# Substitutions in a nanobody against a gastropod PDZ protein

The target is a PDZ domain-containing protein from Gastropoda, possibly a single domain of it. The binding site combines several of its strands with nearby loops.

Target sequence: MADDIVSVTMRRKNTATPWGFNMQGGIDLGCCVYIQKVNPRGIAYKSGVRPGDAILQIGNTPAQYLSHQSAKMEIIRSGNDLDLIVQR

Starting nanobody (VHH): QVQLVESGGGLVRTGGSLRLSCAASGSISRIVFAKWYRQAPGLQREWIATIWTESLKNYASSVEGRFTGSRENEETVYLYLNNLEPEDTAVYYCEVFIRSTEKSYWGQGTQVTVSS

Predicted structure:
């Protein structure tokens, strides 16, 4: 079964606009952080994010072994320019 | 309708091996990841392994090196239990996340009993 690595670029005009996904997991919870749900009308969906995507990188930070909280902080630190590398 | 079937448990002697399986059925049932847990009598459920792909797997320290997960296809995940000890006696559960439903599903559990 082949791995499907996808790069996603997301941009928003201010931090008050939600990206439109929720994240679950983290190495502290027994798995890589991943995308659980995606708002079909939101930025993340329109940018190519899909449910079940394992988050391998947030911005320039490898995410495979991040705790849930650390991954959340990296997403917050990305501000209005969020780049992800995911495994689908 | 997604249905999850666990199997492969049984009675084995110390040092023995078993292969557990976790299979999803239904129209377009693709497992994104499978998490394996176990629960021994009187203890809380313990996470032991997560299988995404052949290159993305995580193990609890209590089983690392002895248990190996693998994905055989989009609908089936295995957990190989090697060098079993009496302390591995438990009901083993898998939890799978299915992409098409965006939900997790649990199996009923499969009993593993390790005798001395």
């Amino acid at each position: 079964m082949a791995d499907d690595i996808v790069s996603v670029t997301m941009r928003r005009k201010n931090t008050a606009t939600p990206w439109g996904f929720n994240m679950q997991g983290g190495i502290d919870l027994g798995c890589c952080v991943y995308i659980q749900k995606v708002n079909p009308r939101g930025i993340a969906y329109k940018s190519g994010v899909r449910p079940g995507d394992a988050i391998l990188q947030i911005g320039n930070t490898p995410a495979q072994y991040l705790s849930h909280q650390s991954a959340k902080m990296e997403i917050i630190r990305s501000g209005n320019d969020l780049d992800l590398i995911v495994q689908r | 309708q997604v249905q999850l079937v666990e199997s492969g448990g049984g009675l084995v002697r110390t040092g023995g091996s078993l292969r557990l399986s976790c299979a999803a059925s239904g129209s377009i049932s693709r497992i994104v990841f499978a998490k394996w847990y176990r629960q021994a009598p009187g203890l809380q459920r313990e996470w032991i392994a997560t299988i995404w792909t052949e290159s993305l797997k995580n193990y609890a320290s209590s089983v690392e090196g002895r248990f190996t997960g693998s994905r055989e296809n989009e609908e089936t995940v295995y957990l190989y239990l090697n060098n079993l000890e009496p302390e591995d006696t438990a009901v083993y559960y898998c939890e799978v996340f299915i992409r098409s439903t965006e939900k997790s599903y649990w199996g009923q559990g499969t009993q593993v009993t390790v005798s001395s």

All structures and effects described here come from computation, not experiment. Residues are numbered sequentially along each chain, without an antibody numbering scheme.

## 1. L56->T and E102->Y

In which direction do L56->T and E102->Y push binding?

Prediction: Sharply downward. In the starting binder, L56 in CDR2 rests against target Q64, and E102 in CDR3 against target P51. The variant cannot be placed reliably on the target, so neither substitution can be singled out. The starting design remains the running best.

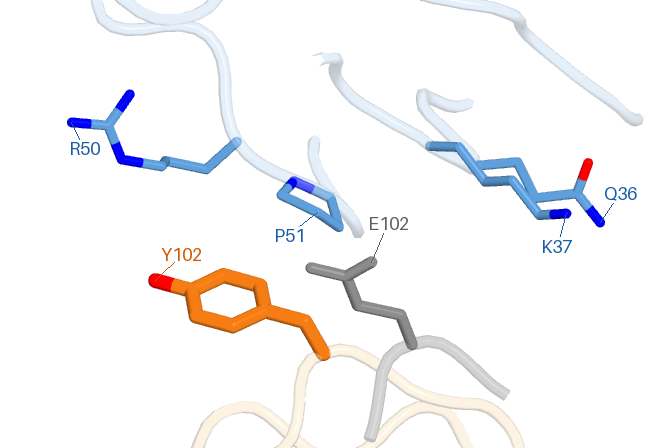
E102->Y, with the old side chain in gray, the new one in orange, and target Q36, K37, R50 and P51 in blue. The close-ups each come from a single predicted structure, whose polar contacts are dashed; a bond that most other predictions lack is treated as absent in the text.

## 2. N58->L and F97->R

Is the variant with N58->L and F97->R worth pursuing?

Prediction: No, it is expected to bind worse. Binder N58 in CDR2 touches target I27, while F97 in CDR3 lies against target Y34, Q36 and G52. The new arrangement is uncertain, but a charged arginine may be a poor substitute for that aromatic ring.

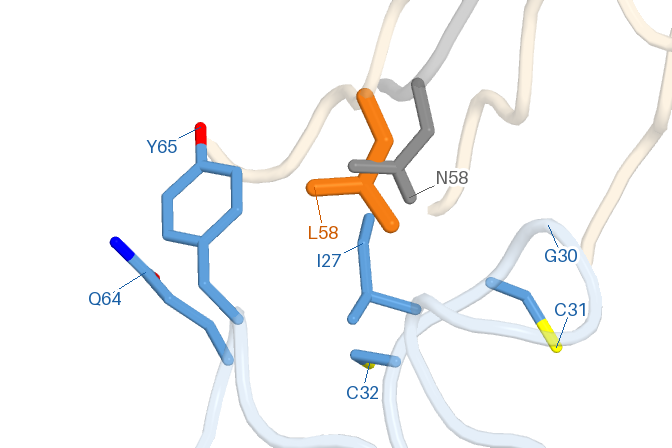
N58->L beside target I27, C31, C32, Q64 and Y65.

## 3. F33->L and K35->N

Relative to the running best, would F33->L and K35->N raise or lower binding?

Prediction: Lower it, most likely by a lot. In the binder's CDR1, F33 meets target Y34 and K35 hydrogen-bonds to the backbone of target L29. No dependable complex emerges. Leucine lacks the ring and asparagine lacks lysine's reach, and either could matter.

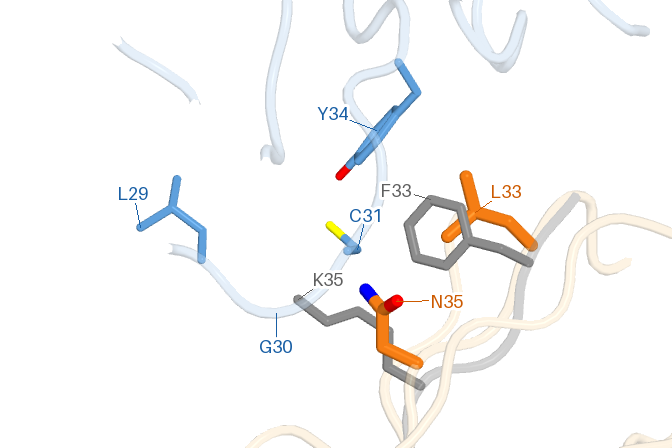
F33->L and K35->N near target L29, G30, C31 and Y34.

## 4. T50->W and T53->L

Could T50->W and T53->L, both in CDR2, boost binding?

Prediction: No, they likely reduce it greatly. Binder T50 hydrogen-bonds to the backbone of target G30 and touches C31. Binder T53 contacts target D3 and hydrogen-bonds to Q87. The variant's placement is unresolved, but trading small hydroxyl side chains for larger hydrophobic ones may cost these bonds and crowd the interface.

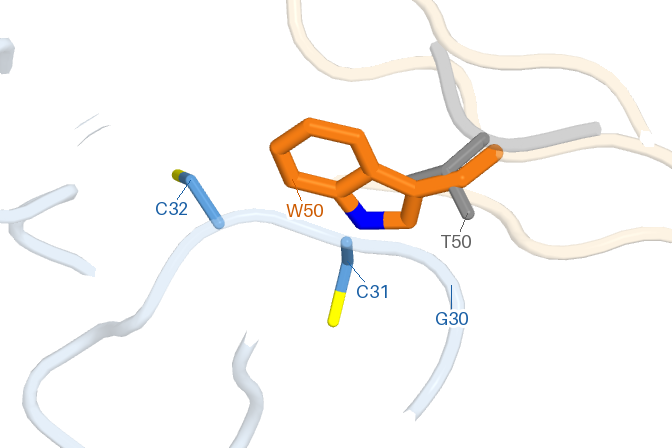
T50->W next to target G30, C31 and C32.

## 5. T53->S and N58->Y

Compared with the running best, does the version with T53->S and N58->Y have improved binding?

Prediction: Yes, modelled binding improves greatly. Binder S53 gives up threonine's packing but hydrogen-bonds to target D3 as well as Q87. Where binder N58 touches only target I27, Y58 also covers C31, C32, Q64 and Y65 and hydrogen-bonds to the backbones of C32 and Q64. Framework residue W47 loses its bond to the backbone of target G30.

The tyrosine's broad ring and hydroxyl plausibly help, though this variant does not separate the substitutions. Both are carried forward.

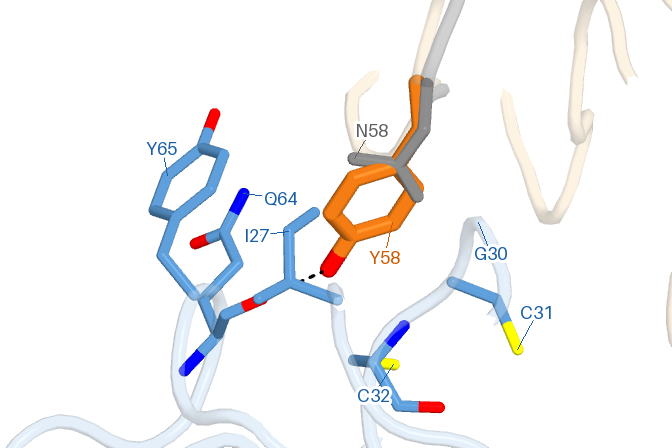
N58->Y among target I27, C31, C32, Q64 and Y65.

## 6. T50->Y and F97->S

How do T50->Y and F97->S look for binding?

Prediction: Poor; computed binding deteriorates badly, and no trustworthy bound structure is found. Tyrosine may be too large where binder T50 meets target G30 and C31. Serine may be too small to replace binder F97 against target Y34, Q36 and G52.

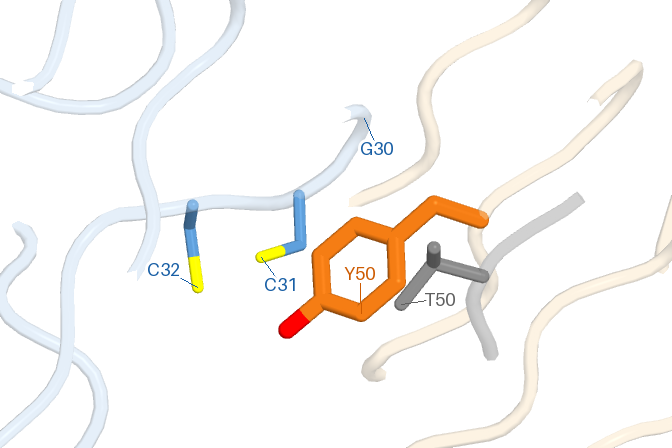
T50->Y beside target G30, C31 and C32.

## 7. V32->A

In which direction does V32->A push binding?

Prediction: Upward. This CDR1 position contacts target G52 with either side chain. With alanine there, binder W52 and R99 also settle against target G52, and R99 against target R88. The smaller residue may let the neighbouring loops approach more closely. This variant becomes the running best.

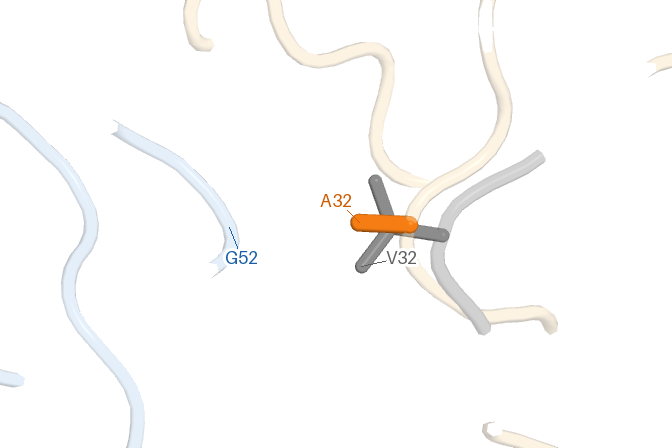
V32->A with target G52.

## 8. S104->N

Is the S104->N variant worth pursuing?

Prediction: Not for binding, which is expected to stay about the same. Binder S104 in CDR3 has no lasting target contact, and asparagine only grazes target Y34, probably too lightly to matter. Binder W52 loses contact with target G52. The running best stands.

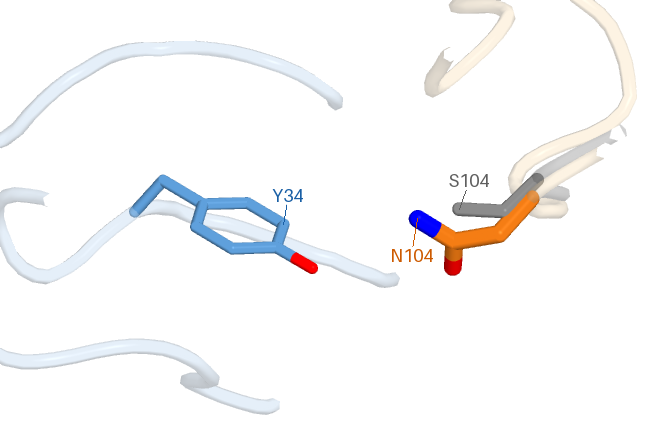
S104->N near target Y34.

## 9. S55->T

Would S55->T be expected to raise or lower binding?

Prediction: Neither; it likely leaves binding unchanged. Serine and threonine at this CDR2 position both offer a hydroxyl and hydrogen-bond to target D3. The extra methyl group appears to add nothing, and S55 stays.

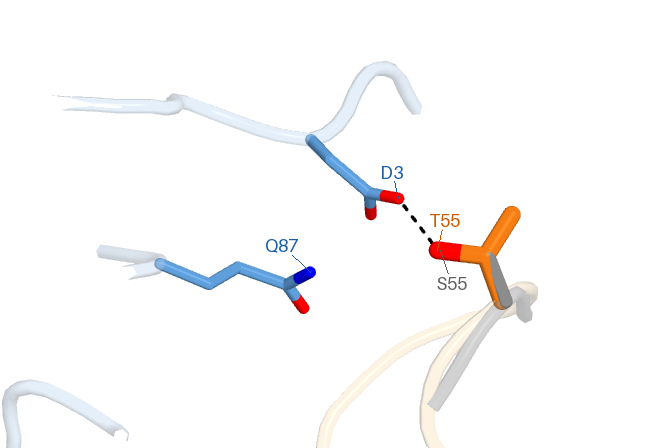
S55->T beside target D3 and Q87.

## 10. S53->D and F97->R

Could S53->D and F97->R strengthen the binder's hold?

Prediction: No, they likely weaken it severely. Binder S53 hydrogen-bonds to target D3 and Q87, so aspartate would bring a negative charge near another. Arginine removes the binder ring lying against target Y34, Q36, P51 and G52. Without a reliable model of this complex, both explanations are tentative.

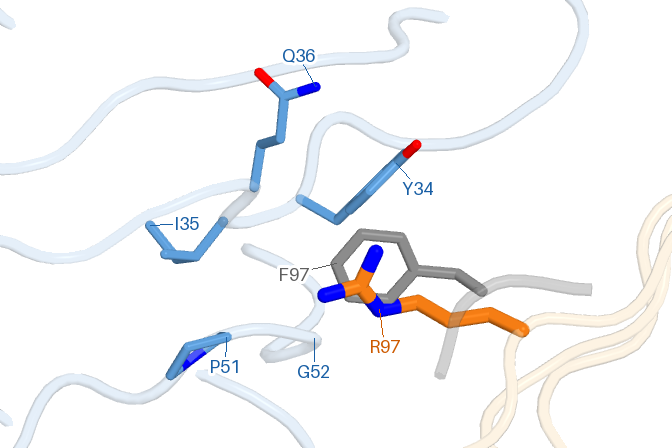
F97->R among target Y34, I35, Q36, P51 and G52.

## 11. R99->G and K103->E

Does the version with R99->G and K103->E improve on the running best?

Prediction: No, modelled binding is on a par. Binder R99 in CDR3 hydrogen-bonds to the backbones of target P51 and G52, leans on G52 and R88, and forms a salt bridge with D53. Glycine merely brushes P51 and G52, and binder W52 loses target G52. Binder position 103 makes no steady contact either way. The contacts do not explain why these losses cost so little. The variant is not kept.

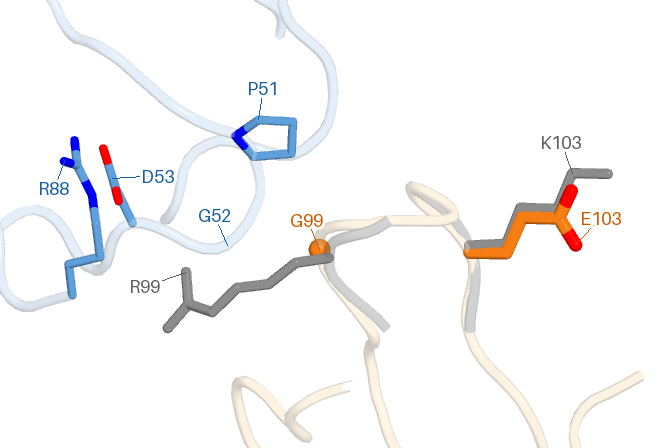
R99->G and K103->E, with target P51, G52, D53 and R88.

## 12. E54->D

How does E54->D look for binding?

Prediction: Unremarkable, with computed binding about level. Binder E54 in CDR2 only skims target D3, and the shorter aspartate has no consistent contact, suggesting a peripheral position. Binder W52 again parts from target G52. E54 is retained.

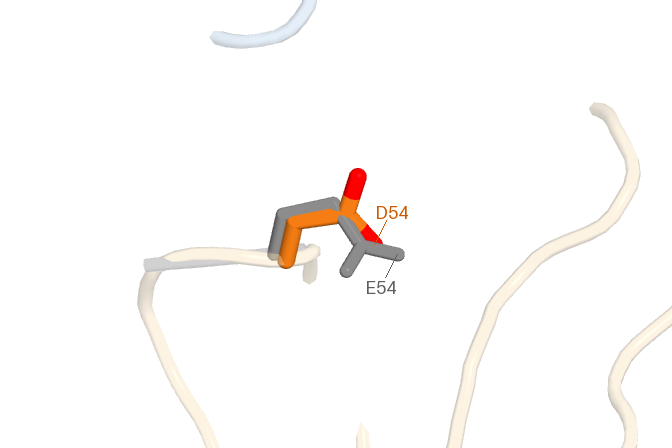
E54->D, with no target residue near enough to be drawn.

## 13. R99->G and S104->N

In which direction do R99->G and S104->N together push binding?

Prediction: Upward. Binder G99 gives up arginine's hydrogen bonds and salt bridge, and scarcely reaches target P51 and G52. Binder N104, like the serine before it, has no stable contact, and W52 loses its contact with target G52.

These contacts do not account for the gain, and neither substitution helps in its earlier variant. A joint effect on the shape of CDR3 is one possibility. Both enter the running best.

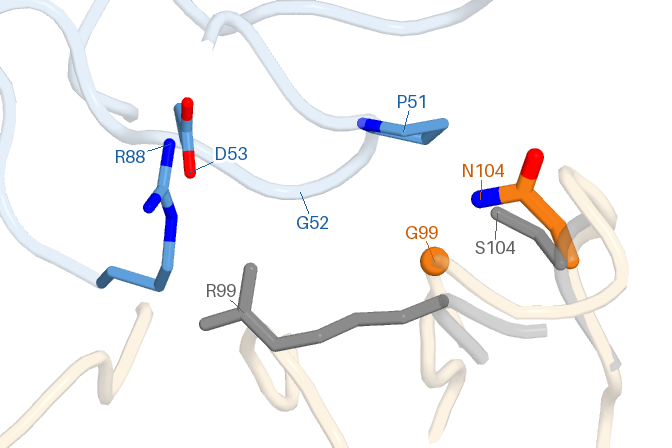
R99->G and S104->N, with target P51, G52, D53 and R88.

## 14. Y58->L

Is the Y58->L variant worth pursuing?

Prediction: No, it is expected to bind worse. Leucine still meets target I27, C31 and Y65, but loses C32 and the hydrogen bond to the Q64 backbone. Binder K35 loses contact with target C31, while binder W47 regains its bond to target G30. Leucine's hydrophobic contact seems unable to match a longer ring tipped with a hydroxyl, so Y58 stays.

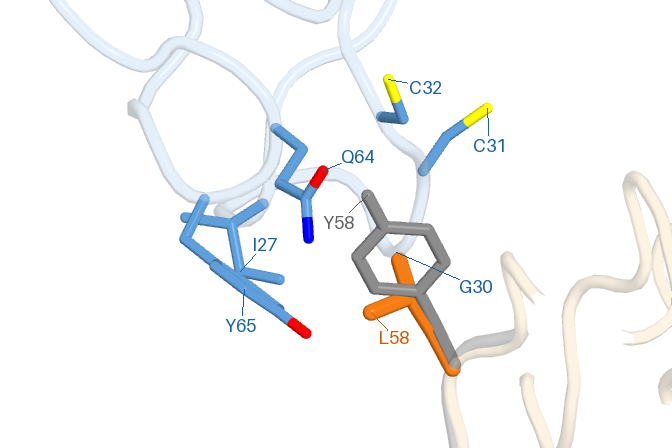
Y58->L among target I27, C31, C32, Q64 and Y65.

## 15. W52->V

Relative to the running best, would W52->V raise or lower binding?

Prediction: Lower it, most likely by a wide margin. Binder W52 in CDR2 presses against target C32, Y34 and A54, whereas valine hardly reaches C32, A54 and Q87. Binder L56 also loses contact with target L56 and Q87. The large indole probably both covers this mostly nonpolar patch and supports its own loop.

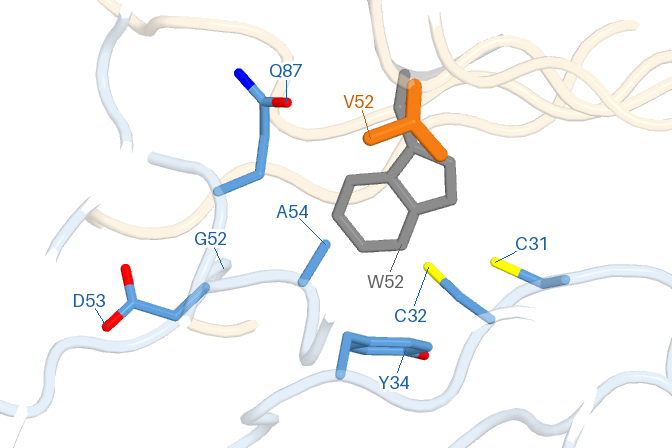
W52->V near target C32, Y34, A54 and Q87.

## 16. W52->F and Y58->L

Could W52->F and Y58->L boost binding?

Prediction: No, they likely reduce it greatly. Binder F52 keeps target C32, Y34 and A54 and adds C31, while L58 again loses target C32 and the Q64 bond. Binder W47 bonds to target G30 and binder F97 reaches target P51, but binder K35 loses target C31 and binder L56 loses target L56. The drop exceeds that of Y58->L alone, suggesting that the smaller ring cannot fully replace tryptophan.

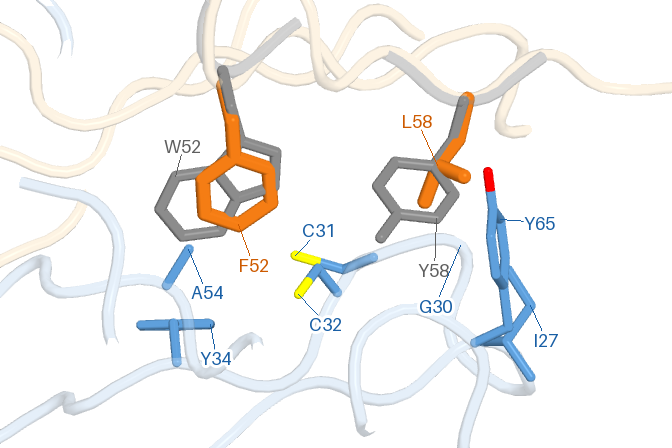
W52->F and Y58->L, with target I27, C31, C32, Y34, A54 and Y65.

## What does this target want from a binder?

The best design overall is variant 13, which carries V32->A, T53->S, N58->Y, R99->G and S104->N. It is predicted to bind far better than the start, with a confidently modelled interface.

Final sequence: QVQLVESGGGLVRTGGSLRLSCAASGSISRIAFAKWYRQAPGLQREWIATIWSESLKYYASSVEGRFTGSRENEETVYLYLNNLEPEDTAVYYCEVFIGSTEKNYWGQGTQVTVSS

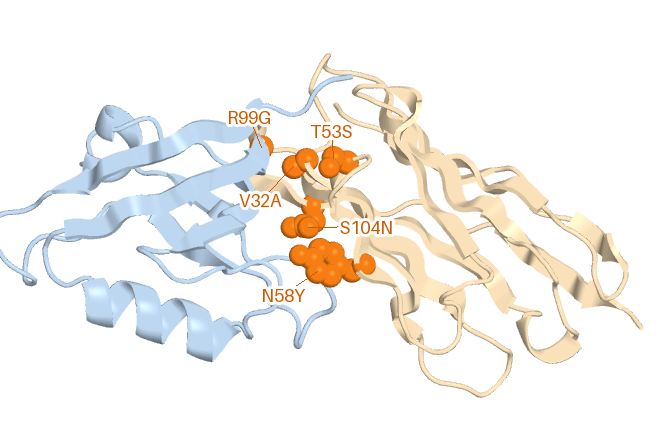
The final complex, with the target in pale blue, the binder in pale orange and side chains that differ from the start as orange spheres.

The predictions favor large aromatic side chains in CDR2: tryptophan at binder position 52 against target C32, Y34 and A54, and tyrosine at 58, spanning target I27, C31, C32 and Y65 and bonding to the Q64 backbone. They also favor a small alanine at binder position 32, facing target G52. Binder G99 and N104 are favored as a pair, for unclear reasons.

Small hydroxyl residues at binder positions 50, 53 and 55 supply hydrogen bonds to target G30, D3 and Q87, with serine or threonine serving equally at 55. Binder F33 and F97 both meet target Y34, and binder K35, W47, L56 and E102 extend the interface.

The predictions argue against shrinking binder W52 or replacing Y58 with leucine. Less certainly, because these substitutions come only in pairs, they discourage bulky rings at 50, leucine or aspartate at 53, and removing the ring at 33 or 97.